User: The target is a GrpB family protein from Bacillus: MALLRYILMVKEAESFEVTTGAGNEPAKALYRKLGFSEIEQYEPEKGVVLSRLTLQAPRKVKVVSYKEEWKGEFFKEKKQLEALFRNEVLHIHHIGSTSIPGMSAKPIIDILIEVKDLGSAAGFEKGMKMLGYEPKGENGIPGRRFYQKGRRKRTHHVHLYETGIPISDGISRFGII

The starting minibinder is: MEYIVENPDNEEDVEIVILVAKELAKLLREEGIDPRGNYLNYRASGEPVTIRVEMEDLEEEEE

The predicted pose of the binder on its target:
């Protein structure tokens, strides 16, 4: 029990998922005791019915007091991103709660980058990977390219947008200076 | 142990899934439940990354 939840929290993973025979009630009972919940049954082959059970990461926000070091961490990263994107970058903003002095926040630096043409973003993917970023595509927000640095111990998020796109309310409230 | 890895470039995730699969198989056996035919998947944050490991009757290997 504690091991699975610990791994989900430490690795910032979404879930574990188990699959077993739909009639395997002893196993399903154990999984439920461990915190799994059955989410579906399906028949991949005739006469074979499987149950899928999932254990989701706890929705615990690890918030810490504001740290002045966040400004320096942003500026350090900004310099590297400016060097990578060169003339394609128009603006690089520190956004999110870590950009607000005195605000308790997750210790993850959110960075908004406005570029001239998002279609050229493929040309920067190798460079982004060399800086330690993993591309996540739109990740639920159309018109965004999302990147995460620090795979298991996240340190930075990059939100890449093409300039001239209508401002999305959720990001615009923190990213316009 | 048999497993299907859909994102093999992350050896650390594979090790985690194997560790968890061994623990779950141990718990199943302690309850008298055969771990064979049970599968463990792991979903990392961001885009879905699935590593599937079939839980077997995992006995500790020598060495």
């Amino acid at each position: 029990m504690a091991l699975l939840r610990y791994i989900l929290m430490v690795k910032e993973a979404e879930s574990f998922e188990v699959t077993t025979g739909a009639g395997n009630e002893p196993a399903k009972a154990l999984y439920r005791k461990l915190g799994f919940s059955e989410i579906e049954q399906y028949e991949p082959e005739k006469g074979v019915v499987l149950s899928r059970l999932t254990l989701q990461a706890p929705r615990k926000v690890k918030v810490v007091s504001y740290k002045e070091e966040w400004k320096g961490e942003f500026f350090k990263e900004k310099k590297q991103l400016e060097a990578l994107f060169r003339n394609e970058v128009l603006h690089i903003h520190h956004i999110g709660s870590t950009s607000i002095p005195g605000m308790s926040a997750k210790p993850i630096i959110d960075i908004l980058i406005e570029v001239k043409d998002l279609g050229s973003a493929a040309g920067f993917e190798k460079g982004m990977k060399m800086l330690g970023y993993e591309p996540k595509g739109e990740n639920g927000i159309p018109g965004r390219r999302f990147y995460q640095k620090g795979r298991r111990k996240r340190t930075h998020h990059v939100h890449l947008y093409e300039t001239g796109i209508p401002i999305s309310d959720g990001i615009s409230r923190f990213g316009i200076i | 142990m048999e497993y299907i890895v859909e994102n093999p470039d992350n050896e650390e995730d594979v090790e985690i899934v194997i560790l968890v699969a061994k623990e779950l198989a141990k718990l199943l056996r302690e309850e008298g439940i055969d771990p064979r035919g049970n599968y463990l998947n792991y979903r990392a944050s961001g885009e879905p990354v699935t590593i599937r490991v079939e839980m077997e009757d995992l006995e500790e290997e020598e060495e």

Reply: Every structure and binding outcome here is computed rather than measured.

User: In the binder's helix, Glu23 rests on target Leu3, Leu24 grazes target Leu4, Val18 and Leu34, and Leu27 sits against that same Leu34. Does E23S/L24I/L27V affect binding?

Reply: It seems to: predicted binding weakens. Ser23 hardly reaches target Leu3, Ile24 only brushes target Tyr31, and Val27 shifts to target Leu30. Shorter or β-branched side chains may fit these helices less snugly. The start remains the working design.

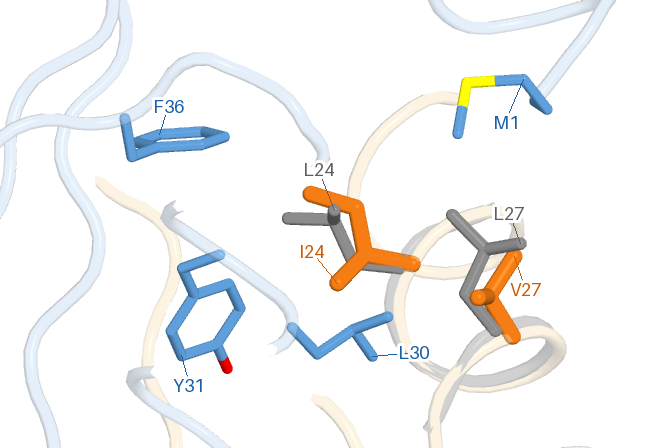
L27V and L24I near target Leu30, Tyr31 and Phe36, with old side chains gray, new ones orange and target residues blue. Throughout, dashed lines are the polar contacts of just the one model drawn; only those that persist from model to model count as bonds in the text.

User: Binder Leu27 touches target Leu34, strand residue Leu40 lies on target Phe16, and Met55 skims target Val18 and Tyr31. Is L27V/L40V/M55S bad news?

Reply: Yes, predicted binding suffers badly, and no reliable pose emerges. Shrinking these side chains together probably removes too much hydrophobic surface.

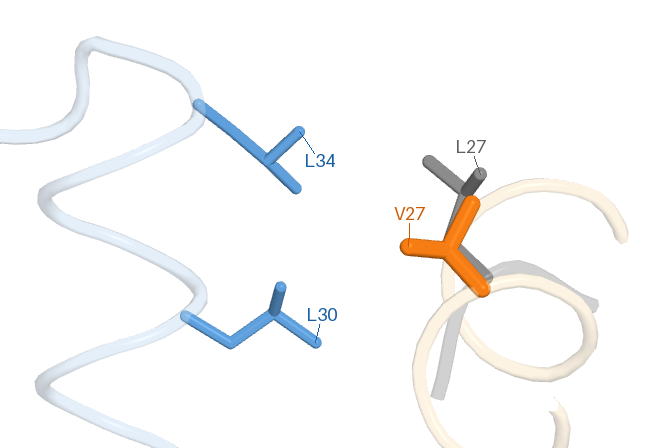
L27V with target Leu30 and Leu34.

User: Does I16M/E23R/N38Y favour binding or disfavour it? Binder Ile16 meets target Lys11, Glu23 meets target Leu3, and Asn38 hydrogen-bonds to target Thr20 and Tyr31.

Reply: The prediction strongly disfavours it, leaving the binder's placement uncertain. A bulky tyrosine may not fit where the small amide bonded, though the other swaps could contribute.

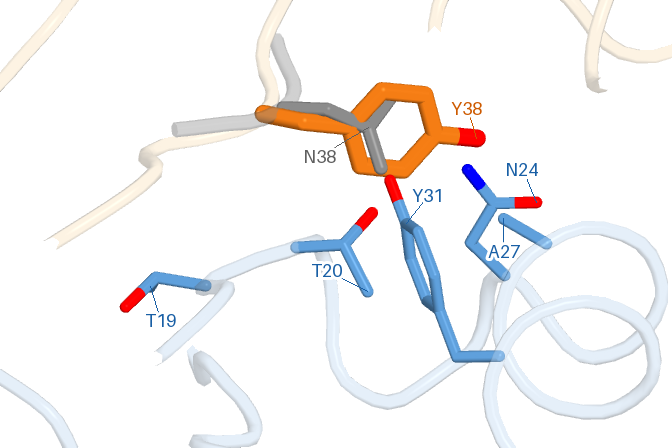
N38Y laid onto the earlier pose, near target Thr20 and Tyr31.

User: Binder Glu12 forms salt bridges with target Lys11 and Arg152, and Ile16 also touches that lysine. Leu24 and Gly46 make only glancing contacts. Is binding better after E12Y/I16Y/L24A/G46S?

Reply: No, it's predicted to be worse, with no dependable pose. Tyr12 gives up the negative charge, and the added rings may crowd the area around target Lys11.

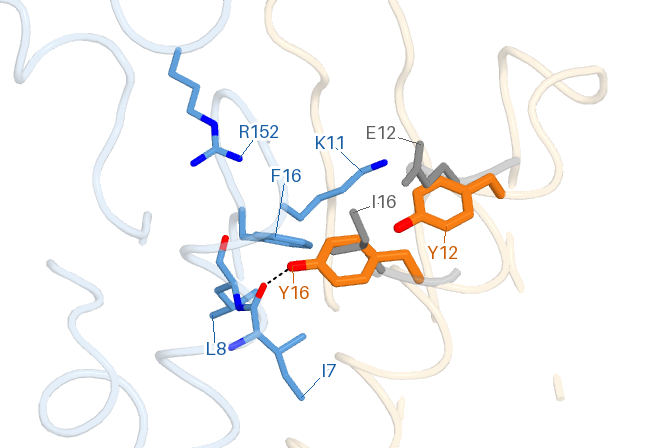
I16Y and E12Y near target Lys11, Phe16 and Arg152.

User: Does L28F/Y42V/S45K leave affinity intact? Binder Leu28 nestles against target Ala27, Leu30 and Tyr31, Tyr42 covers target Ala13 and Phe16, and Ser45 hydrogen-bonds to target Arg154.

Reply: No, predicted affinity drops. Phe28 keeps the leucine's partners, and Lys45 pairs with target Glu12. But Val42 misses target Ala13, and binder Leu40 leaves target Phe16, so poorer coverage of that ring may be the cost.

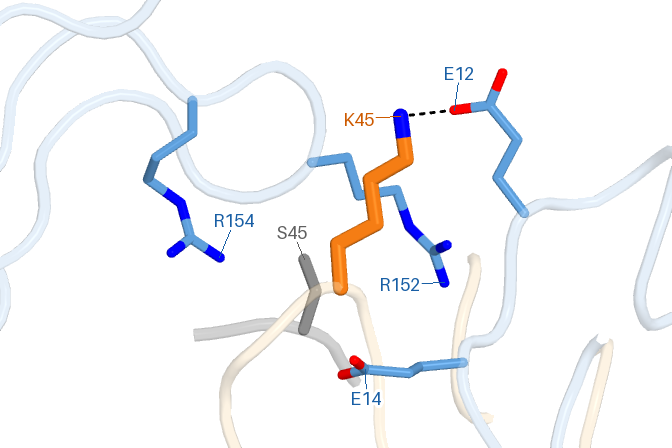
S45K with target Glu12, Arg152 and Arg154.

User: What about I16V/L28M/N38H? Binder Ile16 touches target Lys11, Leu28 lies on the target's Ala27–Tyr31 stretch, and Asn38 bonds to target Thr20 and Tyr31.

Reply: Binding weakens in the prediction. Val16 moves to target Ile7, Met28 holds just target Leu30, and His38 bonds to target Thr20 while merely resting against Tyr31. That missing hydrogen bond may matter, as may the lost salt bridge from binder Glu12 to target Arg152.

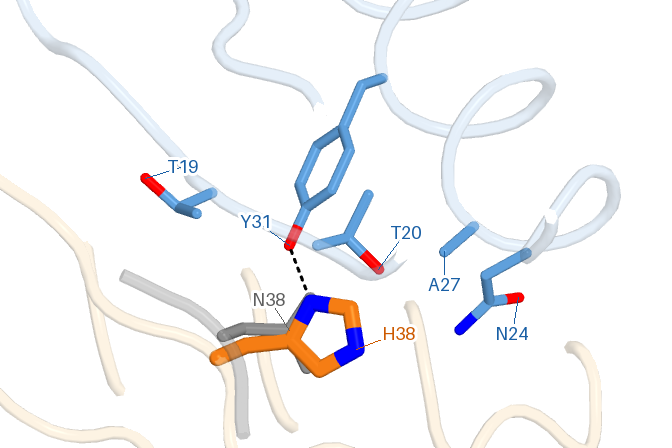
N38H near target Thr20 and Tyr31.

User: Is L28M/N41T/V53I bad news? Binder Leu28 touches target Ala27, Leu30 and Tyr31, Asn41 pairs backbones with target Glu17, and Val53 has no lasting contact.

Reply: No, good news: predicted binding rises, and this becomes the working design. Met28 lies against target Leu30 and Tyr31, Thr41 keeps the backbone bond, and Ile53 brushes target Tyr31. Binder Ile33 gains target Leu30, and Arg43 leans on target Glu17. Threonine suits β-strands and may steady the pairing, but no swap is isolated.

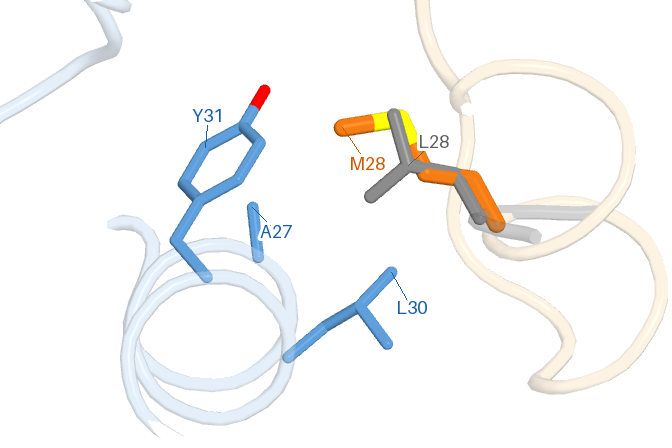
L28M beside target Ala27, Leu30 and Tyr31.

User: Binder Val20 sits against target Leu4 and Phe16, while Ser45 and Thr50 have no steady partner in this design. Does V20A/S45D/T50R favour binding?

Reply: It's heavily disfavoured in the prediction, and no convincing pose is found. Without one, contacts can't show whether the smaller side chain, either new charge or the combination is responsible.

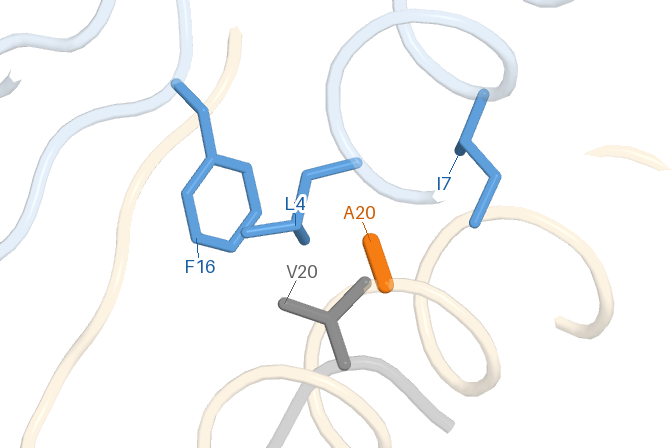
V20A near target Leu4, Ile7 and Phe16.

User: Binder Arg43 pairs backbones with target Glu14 and Ser15 and forms a salt bridge with target Glu17. Gly37 grazes target Thr19 and Thr20, and Ala44 grazes target Ala13 and Glu14. Is binding better after G37L/R43T/A44V?

Reply: No, it's modelled as far worse. Thr43 keeps the backbone bonds but loses the salt bridge, a plausible cost. Val44 meets target Arg151 and Arg152, Leu37 adds little contact, and binder Ile16 leaves target Phe16.

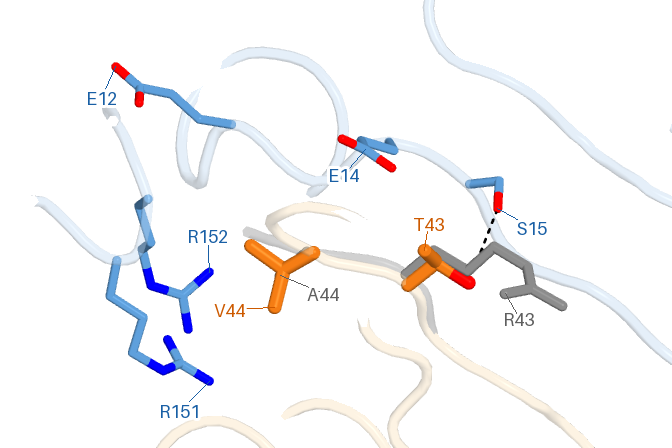
R43T and A44V near target Glu14, Ser15, Arg151 and Arg152.

User: Does I16L/Y39R/I53L leave affinity intact? Binder Ile16 now spans target Ile7, Lys11 and Phe16, Tyr39 pairs backbones with target Thr19, and Ile53 skims target Tyr31.

Reply: No, computed affinity falls. Arg39 preserves the backbone bond, but Leu16 retains only target Ile7 and Leu53 loses touch. Isoleucine's shape may fit better at position 16.

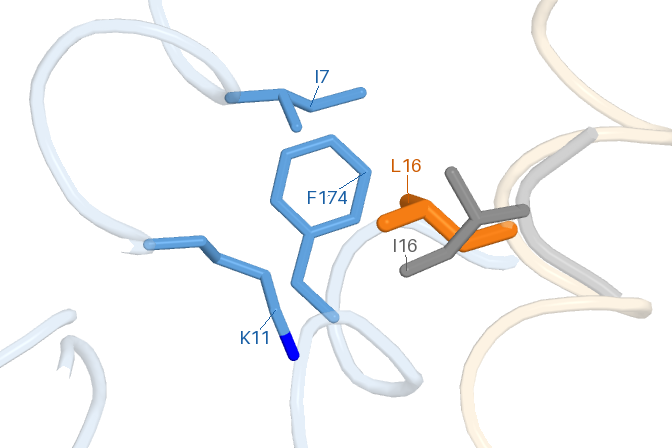
I16L with target Ile7 and Lys11.

User: Binder Val20 contacts target Leu4 and Phe16, while Thr41 and Arg43 pair with the target's strand, the arginine also bridging to its Glu17. Does V20M/T41N/R43N change binding?

Reply: It seems to: predicted binding weakens. Met20 additionally reaches target Ile7, and Asn41 keeps its backbone bond. Asn43, however, loses both pairing and salt bridge, which probably outweighs the added packing.

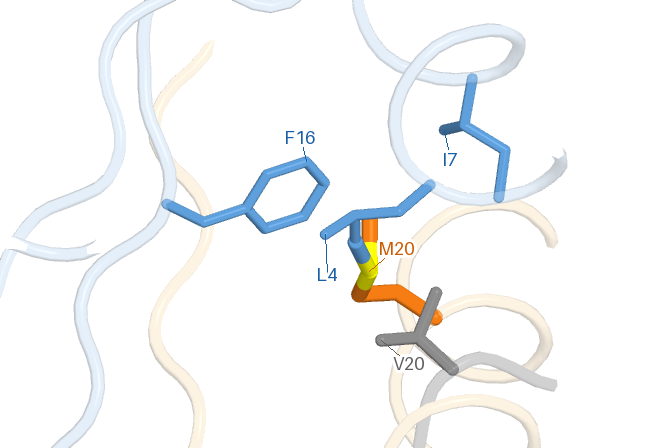
V20M against target Leu4, Ile7 and Phe16.

User: Binder Ser45, Met55 and Glu62 are loop residues without steady target contacts. Is S45D/M55D/E62D bad news?

Reply: No, predicted binding rises, and all these swaps enter the working design. Asp45 just reaches target Arg151 and Arg152, while the others stay clear. Charge attraction may help, but such faint contact explains little.

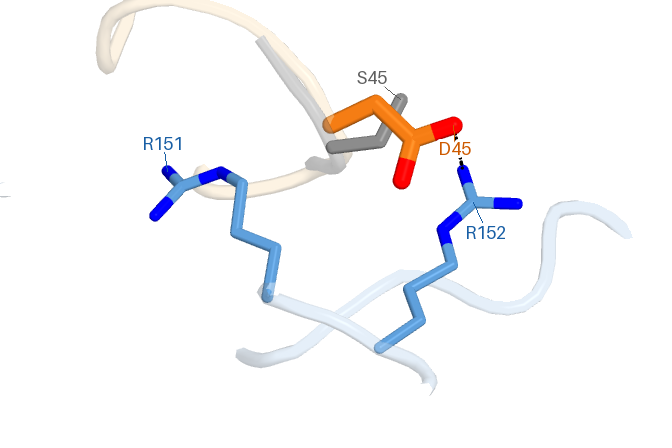
S45D near target Arg151 and Arg152.

User: Does I16T/E23N/E31M/E47D favour binding or disfavour it? Binder Ile16 touches target Lys11 and Phe16, Glu23 grazes target Leu3, Glu31 forms a salt bridge with target Lys33, and Glu47 is free.

Reply: Neither, the prediction suggests, so the working design stays. Thr16 makes only light contact, and Asn23 and Asp47 make none that lasts. Binder Met31 and Leu27 both gain target Leu30, perhaps offsetting the losses.

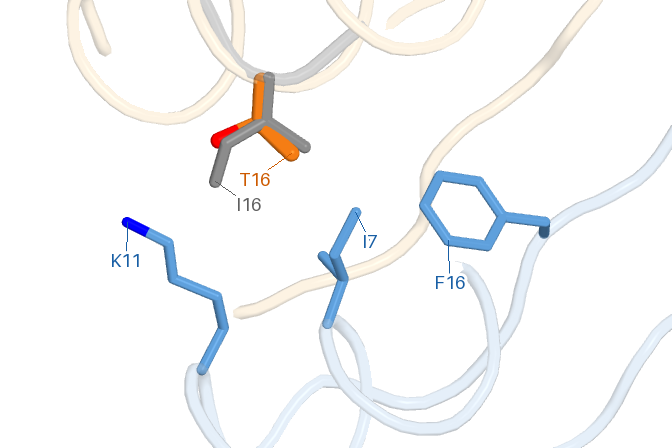
I16T near target Ile7, Lys11 and Phe16.

User: Is binding better after E12Q/G37T/T41S/R43K? Binder Glu12 and Arg43 form salt bridges with target Lys11 and Glu17 respectively, Gly37 skims the target's Thr19–Gly21 stretch, and Thr41 pairs backbones with target Glu17.

Reply: No, it's expected to be worse. The backbone bonds survive and Thr37 remains peripheral, but Gln12 loses its salt bridge and Lys43 switches to target Glu14. A positive charge at 43 may not be enough to replace arginine's hold on target Glu17.

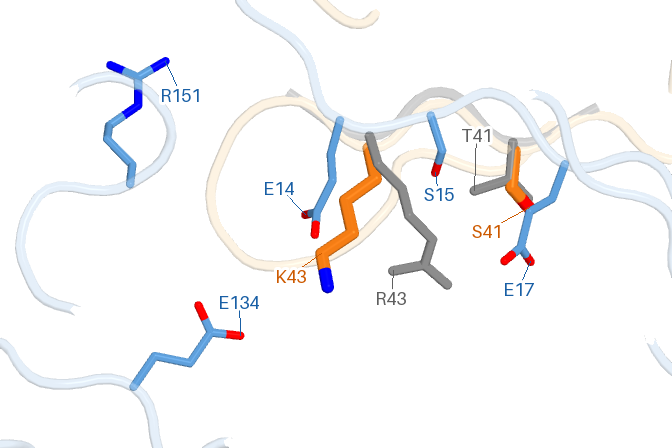
R43K and T41S near target Glu14, Ser15 and Glu17.

User: Binder Ile33 lies on target Pro26, Ala27 and Leu30, Tyr39 pairs with target Thr19, Tyr42 covers target Ala13 and Phe16, and Glu47 is free. Does affinity survive I33T/Y39P/Y42M/E47M?

Reply: No, predicted affinity drops steeply. Thr33 keeps only target Pro26, thinning the hydrophobic contact. Pro39 still bonds to target Thr19, but proline has no backbone NH and may strain the strand. Met42 retains the tyrosine's partners, Met47 stays free, and binder Glu12 loses target Lys11.

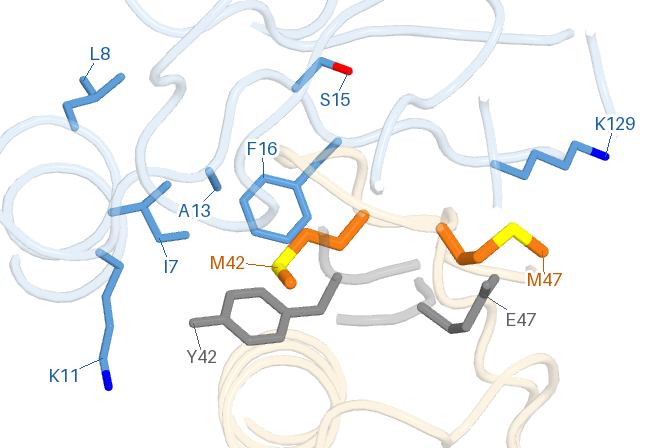
Y42M and E47M with target Ala13, Phe16 and Lys129.

User: Does L24F/L40F/R43Y/D45R affect binding? Binder Leu24 brushes target Val18, Tyr31 and Leu34, Leu40 rests on target Phe16, Arg43 bridges to target Glu17, and Asp45 grazes target Arg151 and Arg152.

Reply: Predicted binding weakens sharply, with no trustworthy pose. The phenylalanines may overfill the interface, Tyr43 cannot form the salt bridge, and Arg45 would bring positive charge toward the target's arginines.

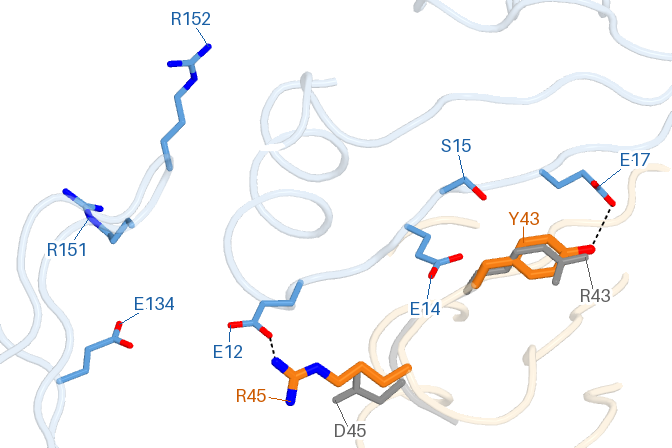
R43Y and D45R near target Glu17, Arg151 and Arg152.

User: Is E12P/Y39Q/L40N/A44M bad news? Binder Glu12 bridges to target Lys11, Tyr39 pairs with target Thr19, Leu40 touches target Phe16, and Ala44 touches target Ala13.

Reply: Yes, modelled binding suffers greatly, and the binder shifts. Pro12 loses the salt bridge, Gln39 trades its pairing for contact with target Leu50, and Asn40 bonds to target Thr20. Met44 reaches target Phe16, but a polar residue at 40 may have helped unseat the strand.

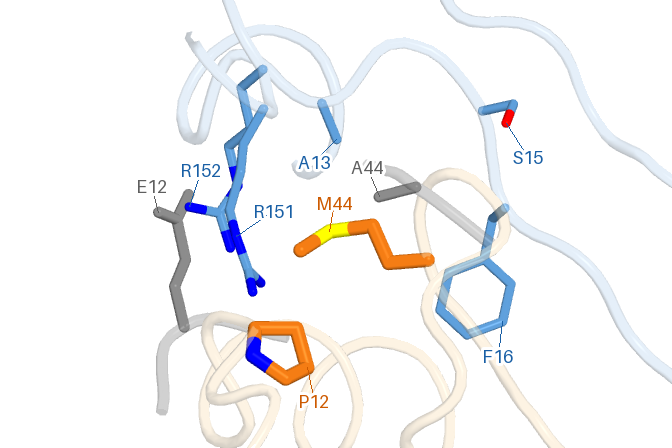
A44M and E12P near target Ala13, Phe16 and Arg151.

User: Binder Val20 sits on target Leu4 and Phe16, while Met1, Val5 and Glu15 have no regular contacts. Does M1Q/V5T/E15R/V20A favour binding?

Reply: The prediction favours it, making this the working design. Ala20 keeps both partners, and the other new residues stay off the target. Binder Ile16 trades target Phe16 for Ile7, while binder Glu23 and Leu24 gain target Leu3 and Leu4 respectively. A smaller side chain may let the helix settle closer. Since V20A and S45D are both accommodated here, their earlier setback may reflect T50R or the different background.

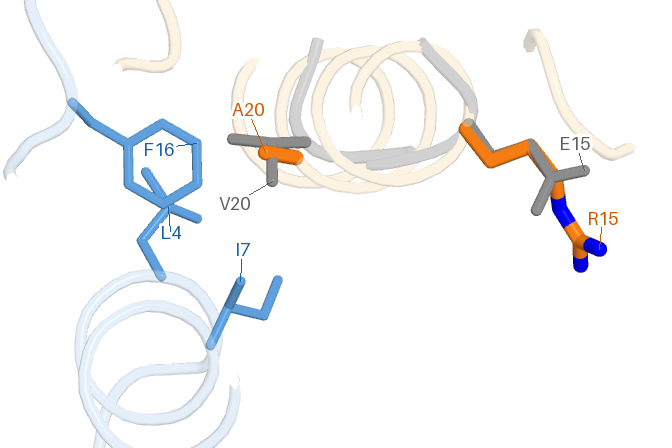
V20A and E15R with target Leu4, Ile7 and Phe16.

User: Binder Leu40 and Tyr42 both touch target Phe16, Tyr42 also covers target Ala13, and Thr41 pairs with target Glu17. Is binding better after L40K/T41H/Y42A?

Reply: No, it's predicted to be far worse, without a credible pose. Putting a charge beside target Phe16 while removing the tyrosine ring probably dismantles that hydrophobic cluster.

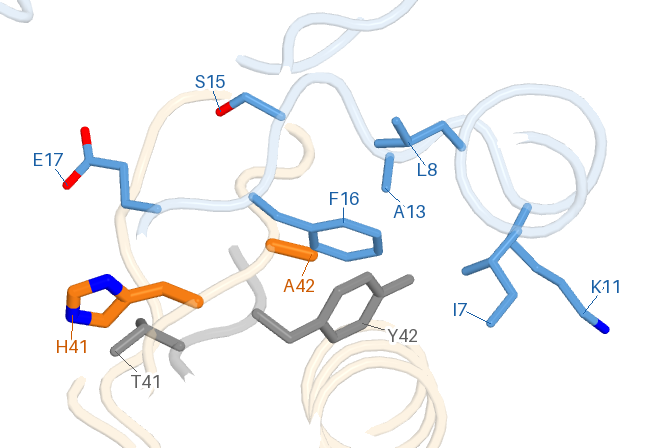
Y42A and T41H near target Ala13, Phe16 and Glu17.

User: Which candidate is best overall, and what does this target want?

Reply: The one completed by M1Q/V5T/E15R/V20A, which also carries L28M/N41T/V53I and S45D/M55D/E62D. It has a confidently modelled interface and far better predicted binding than the start.

Its sequence is: QEYITENPDNEEDVRIVILAAKELAKLMREEGIDPRGNYLTYRADGEPVTIRIEDEDLEEEDE

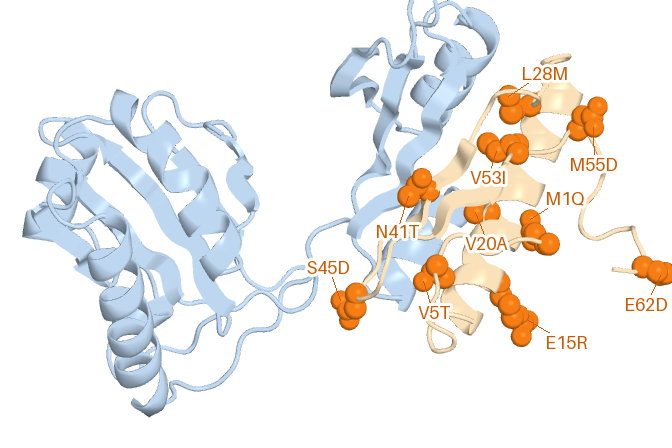
The final complex, with the target pale blue, the binder pale orange and side chains changed from the start as orange spheres.

The predictions favour a binder strand, residues 39 to 43, paired along the target's Glu14–Thr19 stretch. Hydrophobic Leu40 and Tyr42 cover target Phe16, and Asn38 supplies a small amide for target Thr20 and Tyr31.

In the binder's helix, they favour Ile16 against target Ile7 and Lys11, a small residue at 20 facing target Leu4 and Phe16, and Leu24 on target Leu4. Binder Leu27, Met28 and Ile33 provide hydrophobic cover for the target's Pro26–Leu34 helix.

The favoured charges are complementary: binder Glu12 with target Lys11, Arg43 with target Glu17, and Asp45 with target Arg152.

Because swaps came in groups, the cautions are inferences. The predictions discourage replacing binder Arg43 or Asn38, shrinking Leu27 or Tyr42, making 33 or 40 polar, putting proline in the strand, and placing positive charge at 45.